Antibody contacts on an ArsR family transcriptional regulator

The surface that the antibody covers on this ArsR family transcriptional regulator consists of a glycine-rich loop, the strands on either side of it and the edge of a nearby helix. The binder is an Fv, made of a heavy variable domain (VH) and a light one (VL). Every structure and binding outcome described here comes from computation, with nothing measured.

Target sequence: MCNNHGRENRCGKFGERIRKLKGLTKALHCPTRWDIIDIIGRGEAKTKEIRQGMKNRGYGLSNPGLYYHLSELKDAGVIEVSGYVEEGRGAPEKKWKLAREKIEIDLVGSGE

Starting design: VH: QVQLQQSGADLVRPGASVKLSCTASGFTITKTYMHWVKQRPEQGLEWIGRIYPGDGDTKYAPKFQDKATLTADTSSNTAYLQLSSLTSEDTAVYYCGRGWLITSWGQGTTLTVSS VL: DIVMTQSQKLMSTSVGDRVSITCKASQIVNDFLAWYQQKPGQSPKPLIYLESLRHTGVPDRFTGSGSGTDFTLTINNVQSDDLADYFCLQARTPPATFGAGTKLELK

Co-folded model of the target and the binder:
């Protein structure tokens, strides 16, 4: 967390940039989520395909556990829902894609 | 184009039964869920139940378990809501809906129960 | 039954504003949440499916967000055509249940 060093509202003045960095750091700190990113790749993956890919990689994620990881990645803007499948009986299943392939942070000028 | 066409407004007496219809076009009802929803101004929207016409499976909200019967005729691509033992509390607009979470709505059928 | 609470019954706004309409579930519903718009005398119009997916023809100024039990419909750059009732629906656990609605009106 940023220490203001007695300067009130300094972190709040840069709040949007700091909030985005915190979100990205939280989302991408977890190695499990990097395996999810790799499974999705440059295409799309259904939630069941992600689950199977994680199982193939040795994870024993529960359904709530997988949803938690997907939600963290989505909230940080790393992945997004690209559609759904609703076939026959049962609830629809989301499809996921990467929202971006790179994350860039300008340290010295943000207006370009 | 997905459409749900509901039967016209109905005026019925207390104690009677009524059967409301919802005819689908642009999709086959056997491949999706069909819902029925009740709307009254003071009570908002209430889910009555759903049917999967492909196998006839139904689910009802507890408060409608003894009031409503959901059926479907796959040959006419039509879902039905039967309401029994009508009272003034059954006066409402009734909607049919399509999908797991309702993605298409019919135009509504106004039912008035009056002596 | 899962209770869906929309704590704001009425929200006053101006054209061009950003508004957020909330819906809170009494139990976890995850992605099985939808948002609808309804104008007087009309059937509900679907806006958001599976928490965050816009239905065909819904402008991108409408966004759905949230997780678990707390959900938000956000309308950016409110226009007069957006003045309506908005309500959520959960369908994770039968009976499916609706929120009581939030009316959006012009100041």
């Amino acid at each position: 967390m940023c220490n203001n060093h007695g300067r009130e509202n300094r972190c709040g003045k840069f709040g949007e940039r700091i909030r985005k960095l915190k979100g990205l750091t939280k989302a991408l700190h977890c190695p499990t989520r990097w395996d999810i990113i790799d499974i999705i790749g440059r295409g799309e993956a259904k939630t069941k395909e992600i689950r199977q890919g994680m199982k193939n990689r040795g994870y024993g994620l529960s359904n709530p556990g997988l949803y938690y990881h997907l939600s963290e990645l989505k909230d940080a803007g790393v992945i997004e829902v690209s559609g759904y499948v609703e076939e026959g009986r049962g609830a629809p299943e989301k499809k996921w894609k990467l929202a971006r392939e790179k994350i860039e942070i300008d340290l010295v000028g943000s207006g370009e | 184009q997905v459409q749900l066409q509901q039967s016209g407004a109905d005026l019925v007496r207390p104690g009677a039964s009524v059967k409301l219809s919802c005819t689908a076009s642009g999709f086959t009802i056997t491949k999706t869920y069909m819902h029925w929803v009740k709307q009254r101004p003071e009570q908002g929207l209430e889910w009555i139940g759903r049917i999967y016409p492909g196998d006839g499976d139904t689910k009802y909200a507890p408060k409608f378990q003894d009031k409503a019967t959901l059926t479907a005729d796959t040959s006419s691509n039509t879902a039905y809501l039967q309401l029994s033992s009508l009272t003034s509390e059954d006066t409402a607009v009734y909607y049919c809906g399509r999908g797991w979470l309702i993605t298409s709505w019919g135009q509504g059928t106004t039912l008035t129960v009056s002596s | 039954d899962i209770v869906m609470t929309q704590s704001q019954k009425l929200m006053s706004t101006s054209v061009g504003d950003r508004v957020s309409i909330t819906c809170k579930a009494s139990q976890i519903v995850n992605d099985f949440l939808a948002w609808y718009q309804q104008k007087p005398g009309q059937s509900p119009k679907p806006l958001i499916y599976l928490e965050s997916l816009r239905h065909t023809g819904v402008p991108d100024r409408f966004t759905g967000s949230g997780s678990g039990t707390d959900f938000t419909l956000t309308i950016n750059n409110v226009q007069s055509d957006d003045l309506a009732d908005y309500f959520c629906l959960q369908a994770r656990t039968p009976p499916a249940t609706f929120g009581a609605g939030t009316k959006l009106e012009l100041k």

Numbering runs sequentially along each chain, without an antibody numbering scheme. Binder residues are marked VH or VL, and unmarked residues belong to the target.

At the start, VH holds the loop. VH Tyr33 and Tyr52 lie against the stretch from Gly88 to Gly90, VH Asp55 and Asp57 form salt bridges with Arg89, and VH Trp100 covers Gly90, Ala91 and Pro92. VL sits mainly over the strands, with VL Tyr49, Leu50 and Leu53 around Tyr84, while VL Asp31 pairs with Lys94 and VL Glu51 with Lys74. Each candidate is built from the running best and compared with it.

1. VL Phe32→Tyr, in CDR-L1, leaves predicted affinity about the same. Both rings rest against Ala91 in the target loop, and the added hydroxyl finds no hydrogen-bond partner on the target. The contact seems to use only the ring that the two residues share, and the starting design remains the running best.

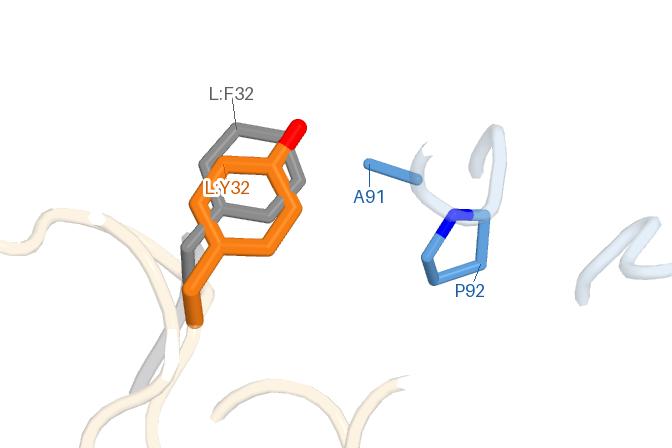
VL Phe32→Tyr beside Ala91 and Pro92, with the old side chain in gray, the new one in orange and target residues in blue. The close-ups each come from a single predicted structure, whose polar contacts are dashed; the discussion ignores those that don't recur across predictions.

2. The combination of VH Tyr52→Leu, VL Phe32→Tyr and VL Leu50→Trp is predicted to be tolerated, with no clear gain. In CDR-H2, leucine keeps the tyrosine's contacts with Gly88 and Arg89, and VL Tyr32 again meets Ala91. In CDR-L2, the bulky tryptophan retains Tyr84 and Pro92 but loses Lys94. VL Asp31 gains a hydrogen bond to Tyr84, while VL Tyr49 leaves that ring and the salt bridge from VL Glu51 to Lys74 breaks. Gains and losses may offset one another, and none of the substitutions is kept.

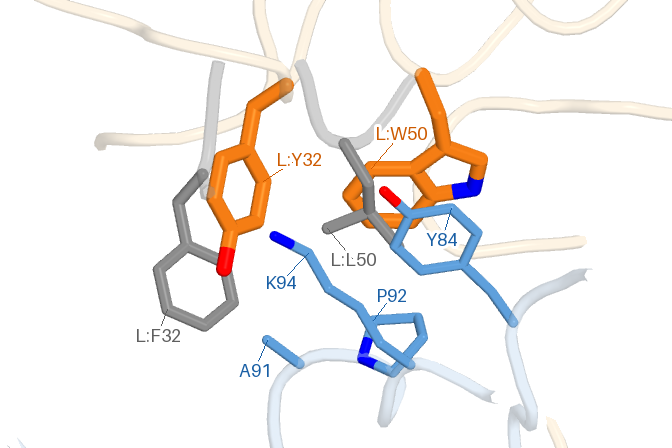
VL Leu50→Trp and VL Phe32→Tyr, shown with Tyr84, Ala91, Pro92 and Lys94.

3. With VL Tyr49→Arg, a framework substitution, there is essentially no predicted change. Arginine lies against Tyr84 as the tyrosine does, and adds a hydrogen bond to it. A new bond need not help, perhaps because a charged group has to shed water to form it. VL Tyr49 stays.

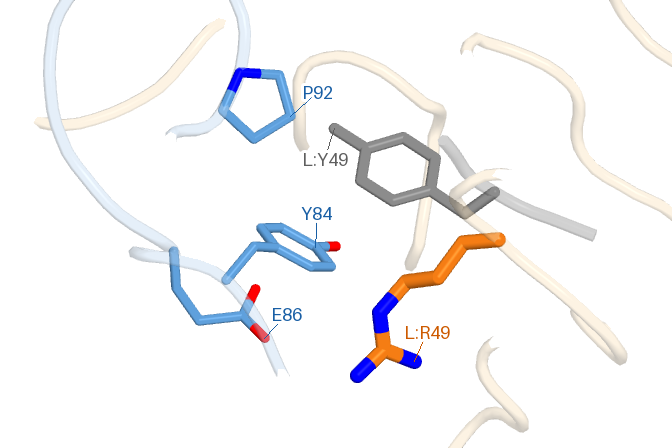
VL Tyr49→Arg with Tyr84, Glu86 and Pro92.

4. VL Ser52→Thr, in CDR-L2, is computed to be neutral. Serine only grazes Lys74 on the helix, and threonine has no lasting contact with the target. VL Phe32 picks up Pro92, without evident benefit. The position appears too peripheral for an extra methyl group to matter, so serine is retained.

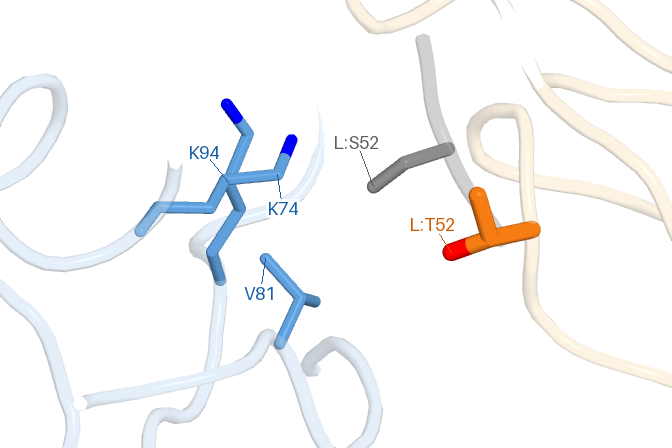
VL Ser52→Thr with Lys74, Val81 and Lys94.

5. VH Gly99→Asp, in CDR-H3, brings a predicted loss. Glycine sits just within reach of Glu86, but the aspartate variant cannot be placed reliably on the target, so there are no new contacts to interpret. Repulsion between neighboring carboxylates is a plausible cause, though only an inference. The substitution is dropped.

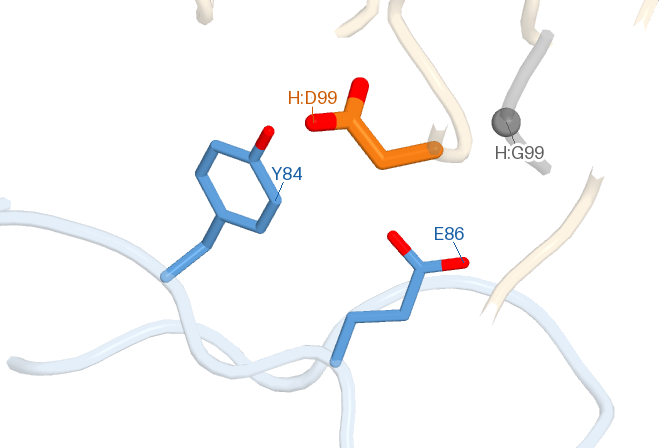
VH Gly99→Asp with Tyr84 and Glu86.

6. Predicted affinity increases with VH Leu101→Phe, also in CDR-H3. Leucine makes no consistent contact here, whereas phenylalanine reaches Tyr84, and its broad, flat ring probably suits that aromatic surface. On the light side, VL Phe32 gains Pro92, VL Asp31 no longer rests against Lys94, and VL Glu51 loses its salt bridge to Lys74. The aromatic contact appears to outweigh these losses, and this candidate becomes the running best.

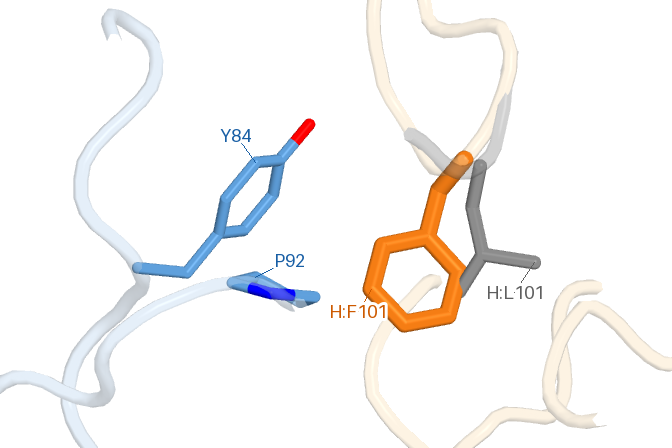
VH Leu101→Phe with Tyr84 and Pro92, the old binder laid onto the new pose.

7. VH Trp100→Gln is predicted to be damaging. The CDR-H3 tryptophan spreads across Gly90, Ala91 and Pro92. Glutamine still touches Pro92 and forms a hydrogen bond with the Gly90 backbone, but gives up the rest of that coverage. Glycine, alanine and proline present a compact, largely nonpolar patch, which an indole likely buries better than a slender amide can. The running best keeps its tryptophan.

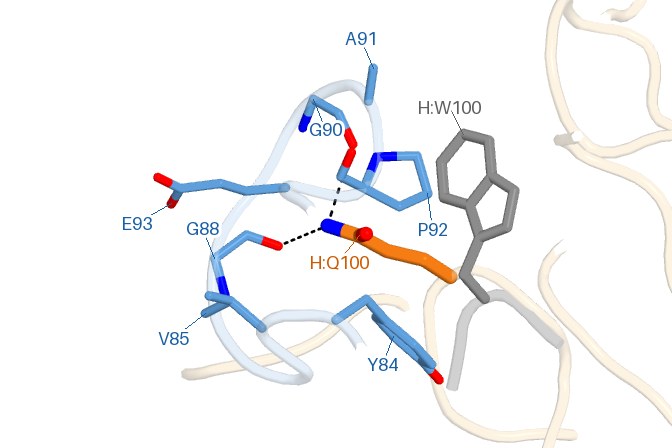
VH Trp100→Gln with target residues including Tyr84, Gly90, Ala91 and Pro92.

8. For VH Tyr33→His, in CDR-H1, the result is a predicted gain. Tyrosine lies against Arg89 and Gly90 and hydrogen-bonds to the Gly90 backbone. Histidine stays against Arg89, bonds to that residue's backbone instead, and uses its own backbone to bond to Glu86. VH Tyr52 gains a hydrogen bond to the Gly88 backbone, and VH Trp100 gains contact with Tyr84 and a backbone bond to Glu86. The backbone bond between VH Lys31 and Gly88 is lost, as is the contact of VL Leu53 with Val81. The smaller polar ring may let the loop settle into a better arrangement of hydrogen bonds. VH His33 joins VH Phe101 in the running best.

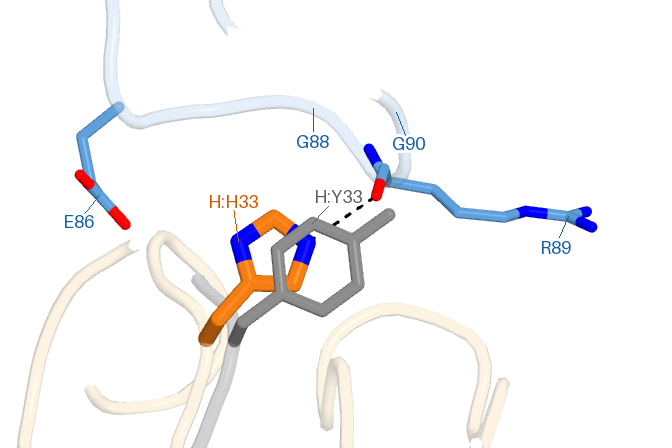
VH Tyr33→His with Glu86, Gly88, Arg89 and Gly90.

9. Predicted affinity is lower when VH Tyr52→Gln, VH Asp57→Phe and VL Arg92→Lys are made together. In CDR-H2, VH Gln52 still meets Arg89 but loses both the contact and the hydrogen bond with Gly88, and VH Phe57 touches Arg89 without the former salt bridge. Neither residue at VL 92, in CDR-L3, engages the target steadily. VH His33 also lets go of Arg89, and new contacts with Glu86 and Ala91 do not compensate. A looser hold on the loop tip is a reasonable explanation, but this candidate cannot assign it to one substitution. All are discarded.

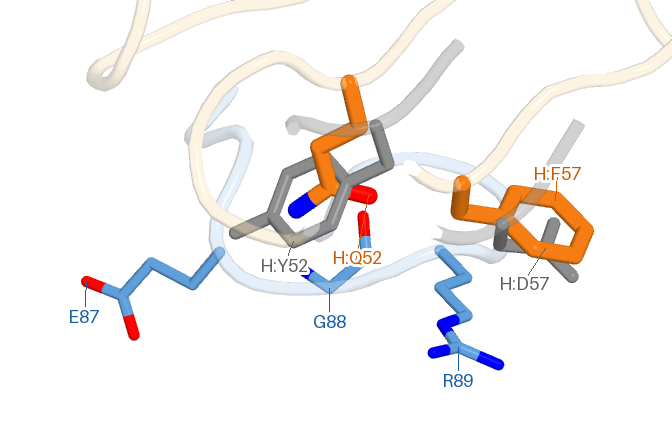
VH Tyr52→Gln and VH Asp57→Phe with Glu87, Gly88 and Arg89.

10. The set of VH Lys31→Asp, VH Gly99→Arg and VH Thr103→Glu is computed to be favorable. Where glycine hardly reaches the target, VH Arg99 lies along Tyr84 and Glu86 and hydrogen-bonds to both the side chain and the backbone of Tyr84. In CDR-H1, VH Asp31 gives up the lysine's contact with Glu87 and only brushes Glu86. VH Glu103, in CDR-H3, is as marginal to Tyr84 as the threonine, and VL Leu53 gains Ser82. A long, positive hydrogen-bond donor beside Glu86 is the likeliest contributor, consistent with the predicted loss for aspartate there, but its effect is not isolated. All three substitutions enter the running best.

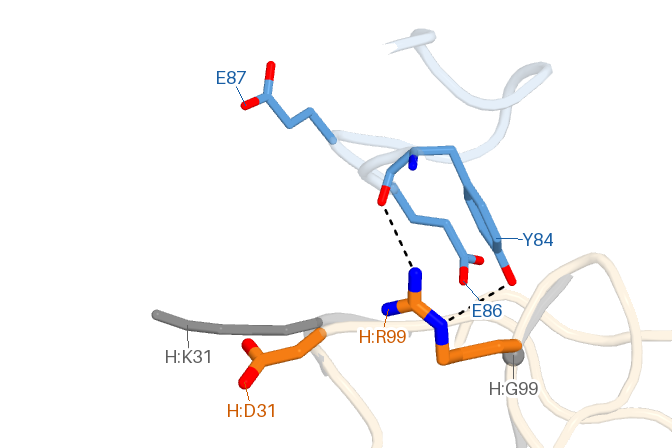
VH Gly99→Arg and VH Lys31→Asp with Tyr84, Glu86 and Glu87.

11. A large predicted loss follows from VH Glu103→Leu, VL Asp31→Leu and VL Leu53→Glu. VH 103 remains at the fringe of Tyr84. VL Leu31 cannot keep the aspartate's salt bridges to Lys74 and Lys94, and meets Tyr67 instead. VL Glu53, in CDR-L2, takes over both lysines and keeps Val81, but leaves Ser82. Meanwhile, VH Tyr52 loses its bond to the Gly88 backbone, VH Arg99 loses its bond to the Tyr84 backbone while gaining a salt bridge to Glu86, and VH Trp100 leaves Tyr84. Relocating the acid may shift the whole Fv at the expense of its VH contacts. The running best is unchanged.

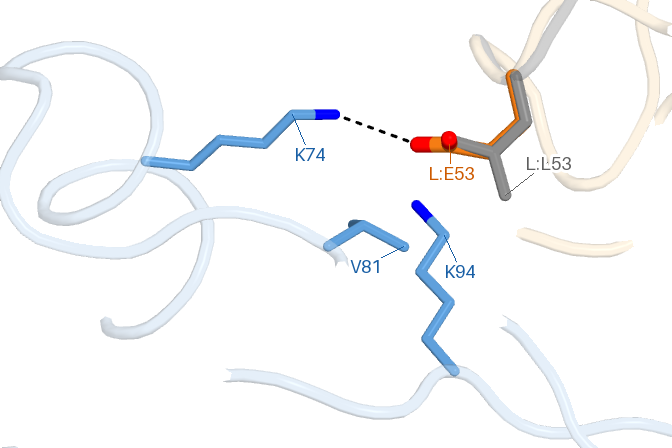
VL Leu53→Glu with Lys74, Val81 and Lys94, the old binder laid onto the new pose.

12. VH Asp57→Phe, now made alone, is predicted to be tolerated, with affinity roughly level. The salt bridge to Arg89 disappears, but the ring lies against the arginine, and VH Asp55 still supplies a countercharge. Aromatic rings can associate well with a guanidinium group, which may make this an even trade. It also suggests that the predicted loss in candidate 9 owes more to the other substitutions, probably VH Gln52, or to their combination. Aspartate stays.

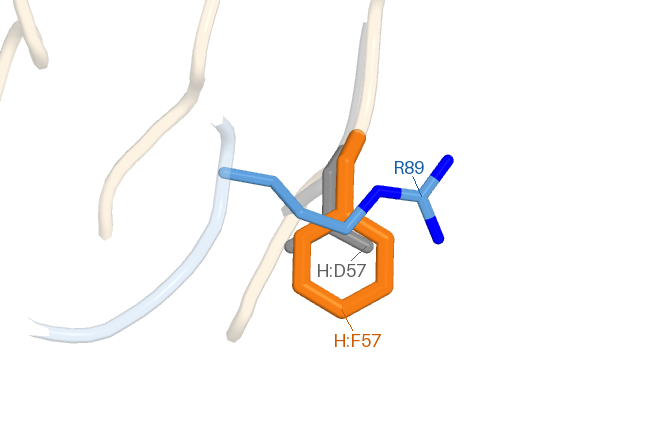
VH Asp57→Phe with Arg89.

13. Predicted affinity decreases with VH His33→Tyr, VH Phe101→Leu and VL Ser52→Thr. VH Tyr33 bonds to the Gly90 backbone in place of the Arg89 backbone and lacks the side-chain bond to Glu86 that histidine has in the running best. VH Leu101 does touch Tyr84 this time, and bonds to it through its backbone, while VL Thr52 stays clear of the target. VH Arg99 loses its bond to the Tyr84 side chain, and the return of VL contacts with Lys74 and Lys94 does not make up the difference. The result agrees with candidates 6 and 8, whose substitutions it reverses, and it is set aside.

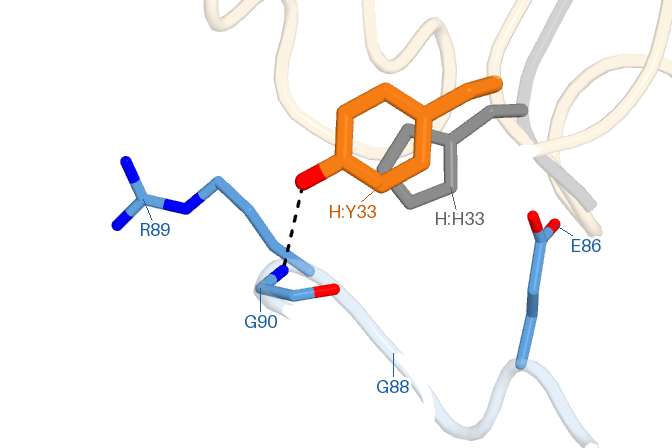
VH His33→Tyr with Glu86, Gly88, Arg89 and Gly90.

14. Together, VH His33→Thr, VH Arg99→Gln and VL Asp31→Ser are computed to be strongly unfavorable. VH Thr33 preserves the bonds to Glu86 but no longer reaches Arg89. VH Gln99 only skims Tyr84 and Glu86, without the arginine's hydrogen bonds. VL Ser31 offers a hydrogen bond to Lys94 in place of salt bridges to Lys74 and Lys94. Shorter or uncharged side chains thus give up contacts at the loop, strand and helix at once, which probably explains the size of the predicted loss, though their shares are unknown. None is carried forward.

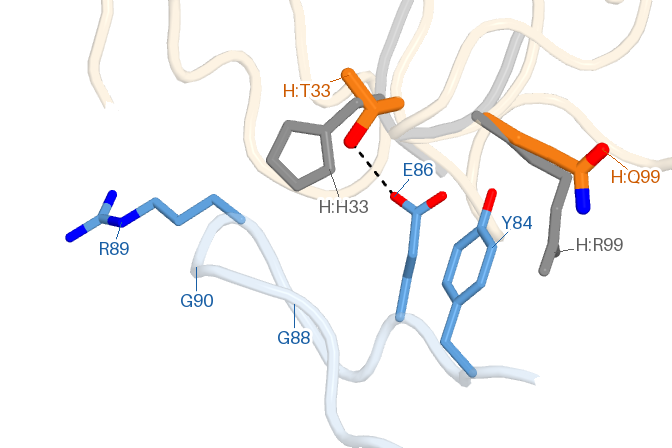
VH His33→Thr and VH Arg99→Gln with Tyr84, Glu86, Gly88, Arg89 and Gly90.

15. VH Asp31→Lys, VH His33→Asn and VH Asp57→Tyr produce no appreciable change in predicted affinity. VH 31 barely reaches Glu86 with either charge. VH Asn33 keeps the bonds to Glu86 and trades Arg89 for a bond to the Gly88 backbone, while VH Arg50 takes up the Arg89 backbone. VH Tyr57 rests against Arg89 without a salt bridge, and VH Tyr52 loses its bond to Gly88. The loop seems to accept a different set of hydrogen-bond partners, and the running best stands.

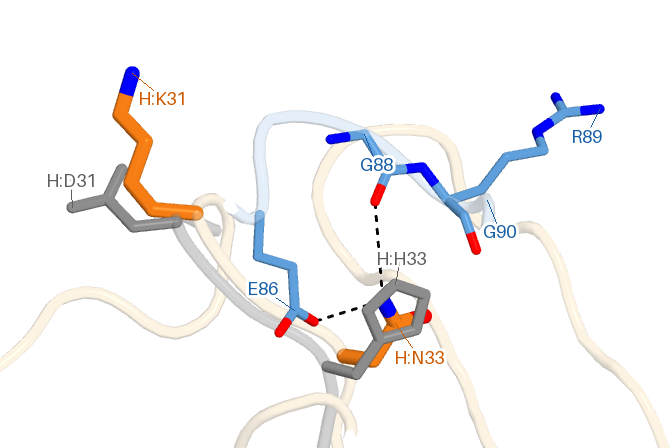
VH His33→Asn and VH Asp31→Lys with Glu86, Gly88, Arg89 and Gly90.

The best design overall is candidate 10, which carries VH Lys31→Asp, Tyr33→His, Gly99→Arg, Leu101→Phe and Thr103→Glu with an unchanged VL. Its predicted affinity is far higher than that of the starting design, although the modelled interface is only moderately certain.

Final design: VH: QVQLQQSGADLVRPGASVKLSCTASGFTITDTHMHWVKQRPEQGLEWIGRIYPGDGDTKYAPKFQDKATLTADTSSNTAYLQLSSLTSEDTAVYYCGRRWFIESWGQGTTLTVSS VL: DIVMTQSQKLMSTSVGDRVSITCKASQIVNDFLAWYQQKPGQSPKPLIYLESLRHTGVPDRFTGSGSGTDFTLTINNVQSDDLADYFCLQARTPPATFGAGTKLELK

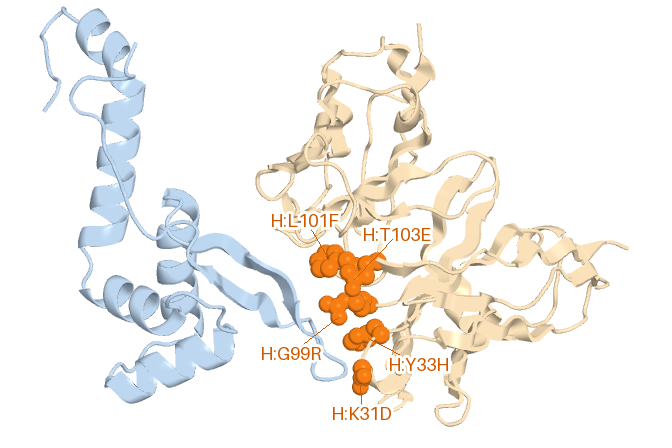
The whole final complex, with the target in pale blue, the binder in pale orange and the side chains that differ from the start as orange spheres.

For this target, the predictions favor a binder that surrounds Tyr84 and holds the loop from Glu86 to Pro92. CDR-H3 carries much of this, with tryptophan at VH 100 over the small loop residues, phenylalanine at VH 101 against Tyr84 and, on less direct evidence, arginine at VH 99 between Tyr84 and Glu86. VH 33 calls for a compact polar residue that bonds to Glu86 and the loop backbone: histidine is preferred to tyrosine, and asparagine is tolerated in one combination. Around the loop tip, the predictions support keeping VH Tyr52 against Gly88 and Arg89, while VH 57 can be acidic or aromatic. VH Asp55 pairs with Arg89 but is never varied.

In VL, the favored arrangement has Asp31 facing Lys74 and Lys94, with Leu53 on the strand, although these positions are changed only alongside others. Conservative substitutions at VL 32 and VL 52 offer no predicted benefit. The changes to avoid are aspartate at VH 99, a slim polar replacement for VH Trp100, and combinations that win salt bridges at the edge while loosening the hold on Tyr84 and the loop.